Engineer: The target is an MxaD family protein from Mycobacteriales: MPSLEAVDEAFLSSAPVRASHTISVPVSADTVWRELTNDTTLRWLAPGIKVVWGNPRSGVGAVRKIGPAVGPKVNEHYFLWEEGKRKAFYVTSVPVPVPGLRAFAEDYIVTPTDRGADFTWLWAIDGTGPIRNATPAVNAIVGFSMKRTQKYFEKLAASRV

The starting minibinder is: DEEDEEEEDEELIEALAEAFFPDGDDDERDDFRRALREVFDYIRSYDGPEGRRLRFLVFYLLSRVFGVEFEAVAERLRR

This is the structural model for those sequences.
Amino acid sequence: MPSLEAVDEAFLSSAPVRASHTISVPVSADTVWRELTNDTTLRWLAPGIKVVWGNPRSGVGAVRKIGPAVGPKVNEHYFLWEEGKRKAFYVTSVPVPVPGLRAFAEDYIVTPTDRGADFTWLWAIDGTGPIRNATPAVNAIVGFSMKRTQKYFEKLAASRV
Amino acid sequence: DEEDEEEEDEELIEALAEAFFPDGDDDERDDFRRALREVFDYIRSYDGPEGRRLRFLVFYLLSRVFGVEFEAVAERLRR
């Protein structure tokens, strides 16, 4: 499986392609965190997606695999983990080559608010020159994903009333 | 050629919308189609090899987010 470059926290702010969105949701920060770290995480975006947490499944050094239920998956290595608050990974390998892609990382931040929680999701990407023009496309993808995420948590809140 | 690419993008967008929202309402599918059109419209502004690389990145990100089997769509990108 093709490998990507290992990166760290500095890359989250220095990557030439960065897309960040913040949503406010009517569930507690603990609920958001549980949904981000359980075995069904992200299935609200795509019901056919499978997440497999490795060993360890939390903390710095945790591993996550994500992709279709059958077949090769993206491998992710967590280099930052603040339990209940923030986690960040870089992608270690992808199931097929993505021409020009060098590095890909994500940052998840959860903050309690008076009405529930704020959730921030940031994608950080670098590669060859064409990849560096991807910000508008990546921003559209992250924005849509967060629109779906907000609807999921709104439904979750309503179902618990 | 530009018209042909636009038709291919629309066919792919429709296939993805059906795959991810088979039981979704019309509004959910429309929102998804609009987001993807923005992405593909942007990519079409790039000619030749740059456009192809951006299309591969987009399909990787879509497979990452939506669980689409990347090999199943990669064939369409190798044209």

Where do they meet?

Analyst: The binder's second helix lies along a target helix bearing Ala137, Phe144, Lys147 and Arg148. Its third helix runs from the target's Pro130 to a strand surface where Phe104 and Trp123 sit near Glu76 and Glu106. All structures and binding effects here are computed predictions, not measurements.

Engineer: Each trial mutates the parent, meaning the best binder so far. With glutamate 28 to aspartate, does it hold the target more firmly?

Analyst: Yes, more firmly in the prediction. On the second helix, Asp28 keeps the salt bridge to target Arg148, packs against that residue and adds a bridge to Lys151. The shorter acid seems to suit this basic patch, and is carried forward.

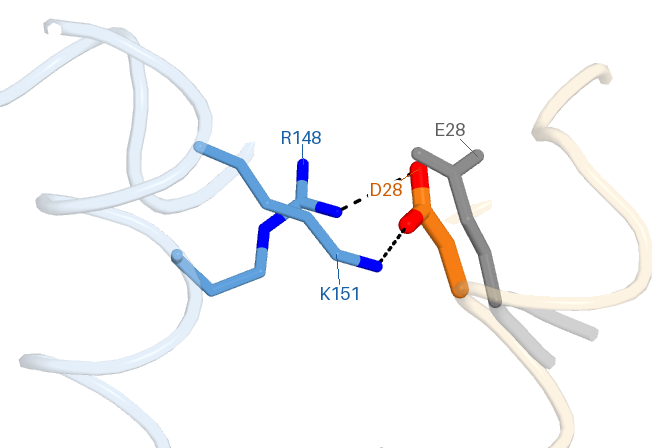
Glutamate 28 to aspartate near target Arg148 and Lys151, with the old side chain gray, the new orange and target residues blue. Here and below, any dashes link polar atoms that lie close in one sampled model; the text counts only contacts that most of the models share.

Engineer: Will aspartate 31 to serine, with phenylalanine 70 to alanine, let it engage more strongly?

Analyst: No, predicted binding weakens. In the parent, Asp31 pairs with target Lys147 and Lys151, and fourth-helix Phe70 touches target Val96. The variant has no reliable placement, so either loss could matter.

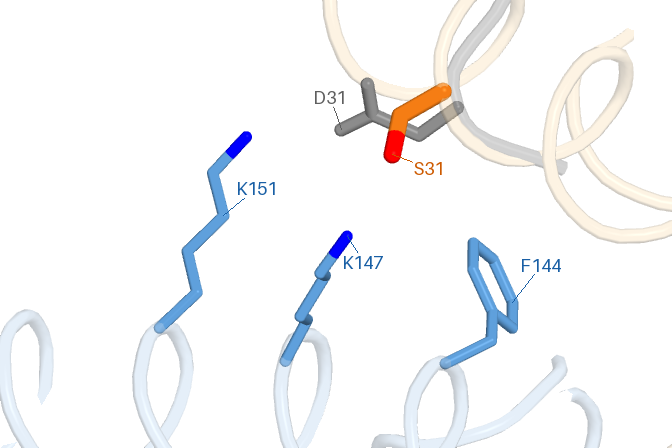
Aspartate 31 to serine, with target Phe144, Lys147 and Lys151.

Engineer: Would phenylalanine 21 to glycine, leucine 54 to tyrosine and leucine 61 to tryptophan beat the parent?

Analyst: Probably not; it is predicted to fall far short. The parent's loop residue Phe21 rests on target Phe144 and Arg148, Leu54 on Pro130 and Ala134, and Leu61 on Phe104, Trp123 and Ile141. Removing one ring and inserting two could spoil the fit, but the new arrangement is uncertain.

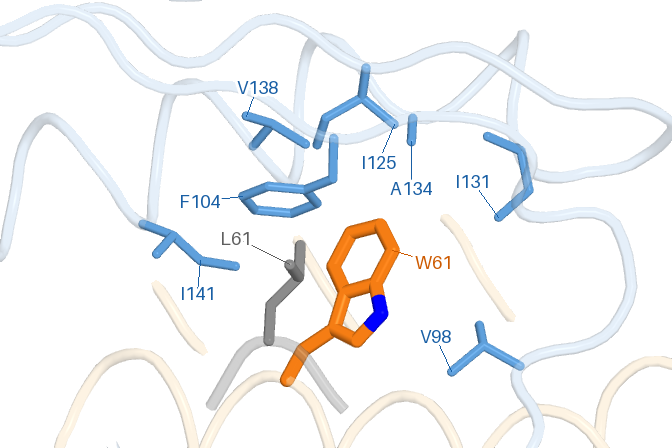
Leucine 61 to tryptophan, with target residues including Phe104 and Ile141.

Engineer: Does the hold tighten with aspartate 28 to glutamate, phenylalanine 32 to histidine and valine 65 to isoleucine?

Analyst: No, the modelled hold is much weaker. This reverses the earlier gain, puts a more polar ring where Phe32 meets target Phe144, and adds bulk where Val65 meets target Trp123. Without a trustworthy complex, their shares are unclear.

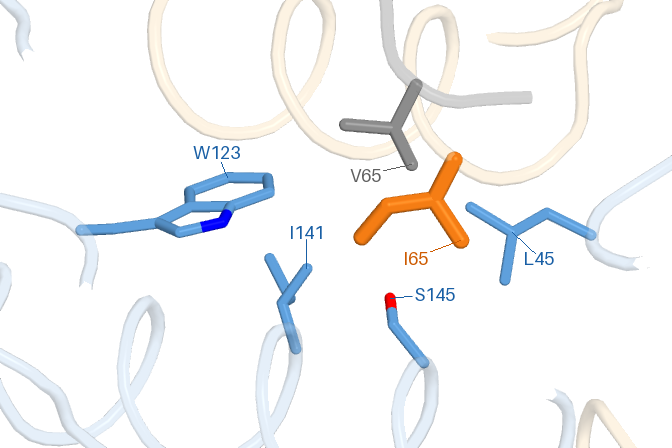
Valine 65 to isoleucine, with target Leu45, Trp123, Ile141 and Ser145.

Engineer: Will arginine 53 to phenylalanine and arginine 64 to lysine strengthen engagement?

Analyst: No, expect far weaker binding. On the third helix, the parent's Arg53 lies against target Pro99 and Pro130, while its Arg64 bridges to Glu76 and Glu106. Lysine keeps the charge and phenylalanine does not, though no dependable structure emerges to settle the cause.

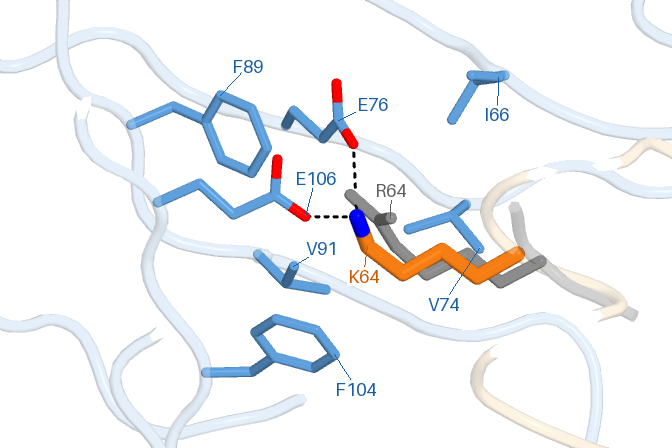
Arginine 64 to lysine, with target residues including Glu76 and Glu106.

Engineer: Would alanine 35 to methionine outdo the parent?

Analyst: Most likely, yes, by a large predicted margin. Ala35 reaches only target Phe144, whereas Met35 also covers Ala140 and Ile141. Its flexible, nonpolar chain plausibly fills spare room between the helices. This becomes the parent.

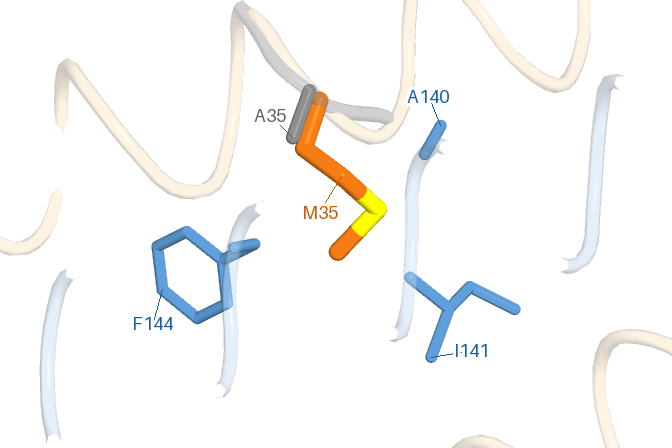
Alanine 35 to methionine, with target Ala140, Ile141 and Phe144.

Engineer: Is the grip firmer with glutamate 50 to glycine?

Analyst: No, it is predicted to loosen. Glu50 rests on target Pro130, which glycine hardly reaches. Glycine may also destabilize the binder's third helix.

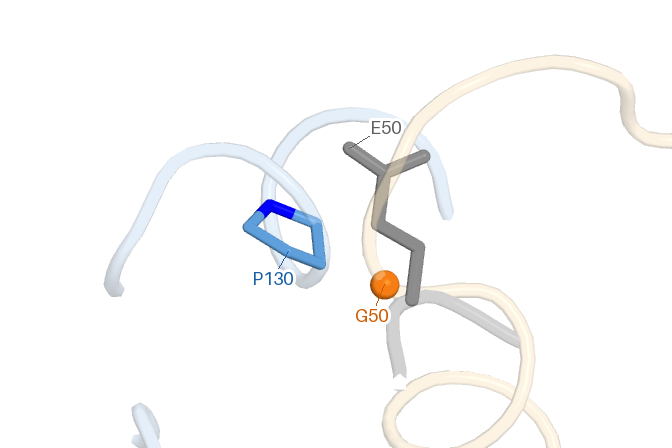
Glutamate 50 to glycine, with target Pro130.

Engineer: Will tyrosine 46 to histidine plus arginine 64 to lysine make it bind more strongly?

Analyst: No, about as strongly in the model, so the parent stays. Loop residue His46 only grazes target Asn133, which tyrosine lies against, while Lys64 preserves both salt bridges. That tolerance suggests phenylalanine at 53 explains the earlier drop, though the parent differs.

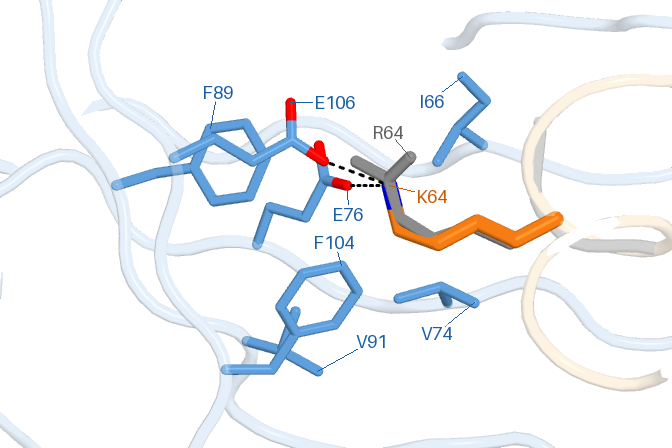
Arginine 64 to lysine, with target residues including Val74, Glu76 and Glu106.

Engineer: Would glutamate 50 to arginine with valine 68 to leucine come out ahead?

Analyst: Probably not; they are predicted to be even, and neither is kept. Arg50 still rests on target Pro130, suggesting that having a side chain there matters more than its charge. In the binder's loop, valine and leucine alike merely brush target Pro68.

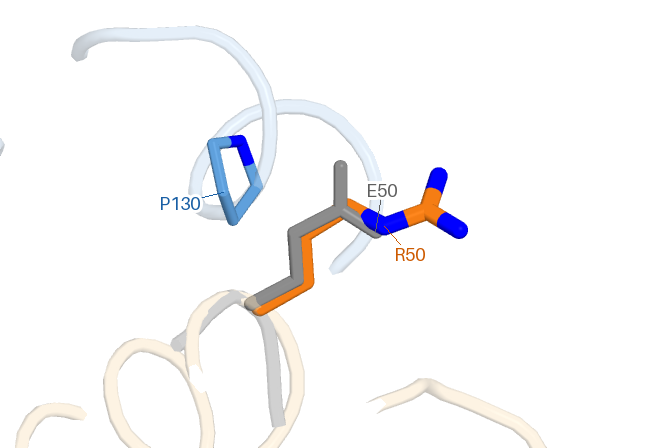
Glutamate 50 to arginine, with target Pro130.

Engineer: Does leucine 62 to glycine give a firmer hold?

Analyst: No, a far weaker one is predicted. Leu62's contact with target Ile141 disappears, and binder Arg53 loses its hydrogen bond to target Thr128. Effects that distant suggest leucine supports the whole third helix.

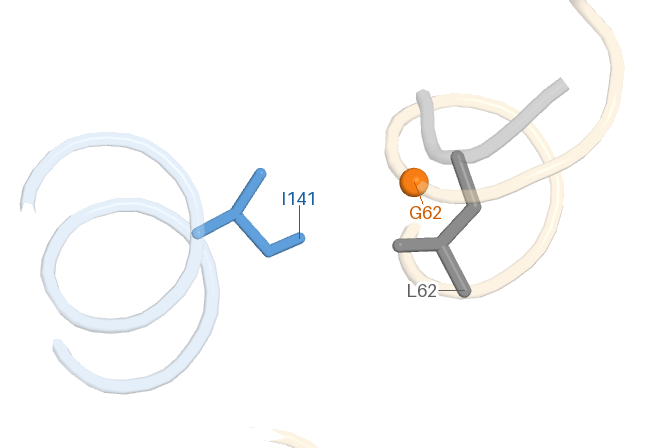
Leucine 62 to glycine, with target Ile141.

Engineer: Will valine 58 to phenylalanine, arginine 64 to lysine and valine 68 to aspartate improve engagement?

Analyst: No, computed binding is weaker. Phe58 packs against target Ala134, Ala137, Val138 and Ile141, where valine makes little contact. Asp68 meets target Pro68, and Lys64 keeps its bridges but leaves target Ile66 and Val74. Binder Arg53 also loses target Thr128. The ring may displace the helix, but its effect is not isolated.

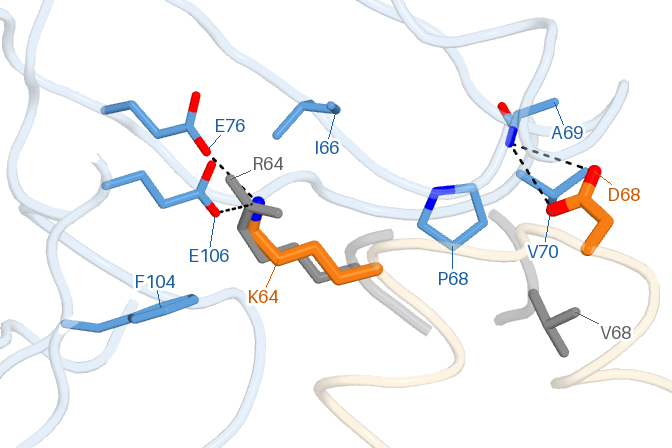
Arginine 64 to lysine and valine 68 to aspartate, with target residues including Pro68, Glu76 and Glu106.

Engineer: Would leucine 57 to tryptophan beat the parent?

Analyst: Probably not; it falls short in the prediction. Leu57 touches target Ile131, and tryptophan adds neighbors including Val98, Leu101 and Val138. Yet binder Arg53 loses target Thr128 and Ile131, and binder Tyr60 loses Leu101. The large ring apparently gains its contacts at their expense.

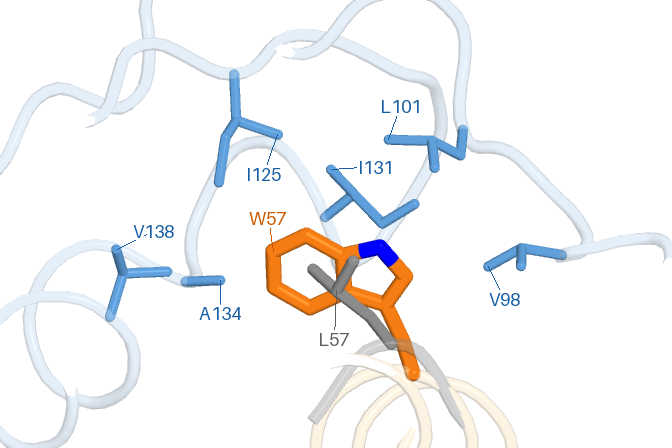
Leucine 57 to tryptophan, with target residues including Val98, Leu101 and Ile131.

Engineer: Does it hold more firmly with aspartate 31 to serine, tyrosine 46 to phenylalanine and arginine 64 to isoleucine?

Analyst: No, about as firmly by prediction, leaving the parent unchanged. Phe46 still meets target Asn133. Ser31 gives up the bridge to target Lys147, and Ile64 loses both of its position's bridges while retaining contact with target Val74 and Phe104. Those charge pairs appear dispensable in this combination.

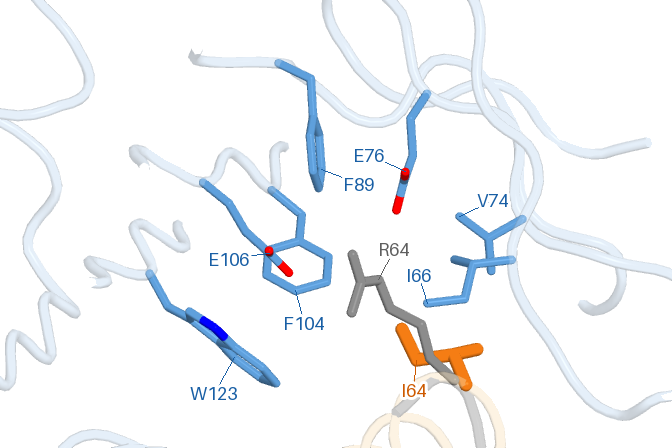
Arginine 64 to isoleucine, with target residues including Val74, Glu76, Phe104 and Glu106.

Engineer: Will serine 63 to arginine with arginine 64 to lysine let it engage more strongly?

Analyst: Yes, more strongly in the model, and both are kept. Ser63 has no lasting target contact, but Arg63 reaches the target's Pro68 and hydrogen-bonds to the Pro72 backbone. Lys64 keeps the glutamate bridges. Since lysine brings no gain in its other combinations, the new loop contact is the likelier cause.

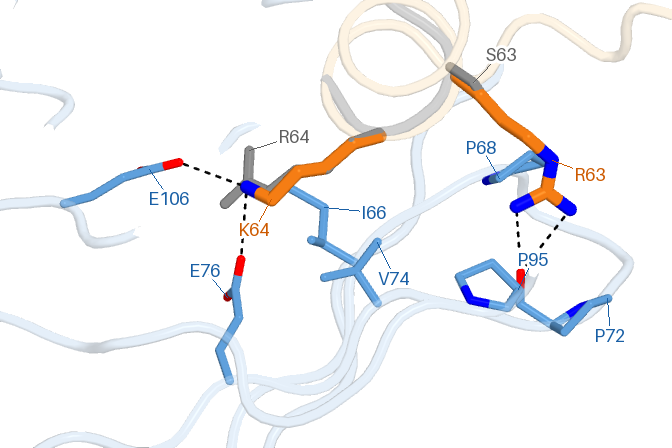
Serine 63 to arginine and arginine 64 to lysine, with target residues including Pro68, Pro72, Glu76 and Glu106.

Engineer: Would phenylalanine 20 to valine, tyrosine 60 to leucine and glutamate 71 to valine surpass this parent?

Analyst: Most likely, yes; predicted binding improves, and all three are carried forward. First-helix Val20 mostly withdraws from target Ala46, which binder Phe21 now meets. Leu60 keeps target Val94 and Val98 and adds Pro95, but leaves Val74, Phe104 and Leu101, the last passing to binder Leu57. Position 71 has no stable target contact either way. Smaller side chains may let neighbors settle, but no single mutation can be credited.

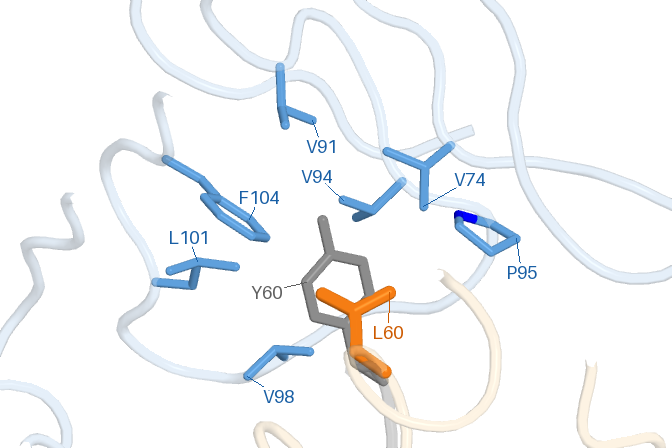
Tyrosine 60 to leucine, with target residues including Val94, Pro95 and Val98.

Engineer: Does tyrosine 46 to histidine alone tighten the hold?

Analyst: No, the expected hold is about the same, so tyrosine stays. Histidine again only skims target Asn133, suggesting that this contact contributes little.

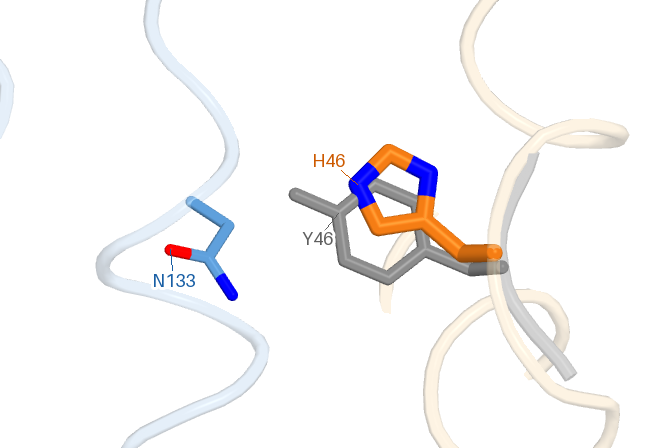
Tyrosine 46 to histidine, with target Asn133.

Engineer: Which design is best overall?

Analyst: The one carrying Val20, Asp28, Met35, Leu60, Arg63, Lys64 and Val71. It is predicted to bind far better than the start, with a confidently modelled interface. Its sequence is: DEEDEEEEDEELIEALAEAVFPDGDDDDRDDFRRMLREVFDYIRSYDGPEGRRLRFLVFLLLRKVFGVEFVAVAERLRR

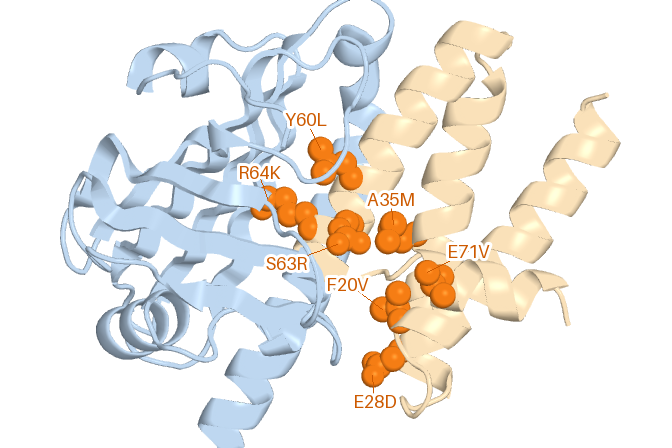
The final complex, with the target pale blue, the binder pale orange and side chains that differ from the start as orange spheres.

Engineer: What does this target want from a binder?

Analyst: The predictions favor nonpolar coverage of the target's Ala140, Ile141 and Phe144, most clearly by methionine at binder position 35, with Phe21, Phe32 and Phe66 also meeting Phe144. Along the binder's third helix, they favor leucines at 57 and 62, alongside Leu54, Leu60, Leu61 and Val65, which the trials change only in combination.

Around that core, they favor aspartate at 28 facing target Arg148, arginine at 53 near target Thr128, and probably arginine at 63 reaching the target's Pro72 backbone. Binder positions 46 and 64 accept several side chains, and 50 appears to take either charge. They disfavor glycine at 50 or 62, tryptophan at 57, and combinations that put large rings at 53, 54, 58 or 61. Added bulk seems to help where there is room, and to hurt where it dislodges neighboring contacts.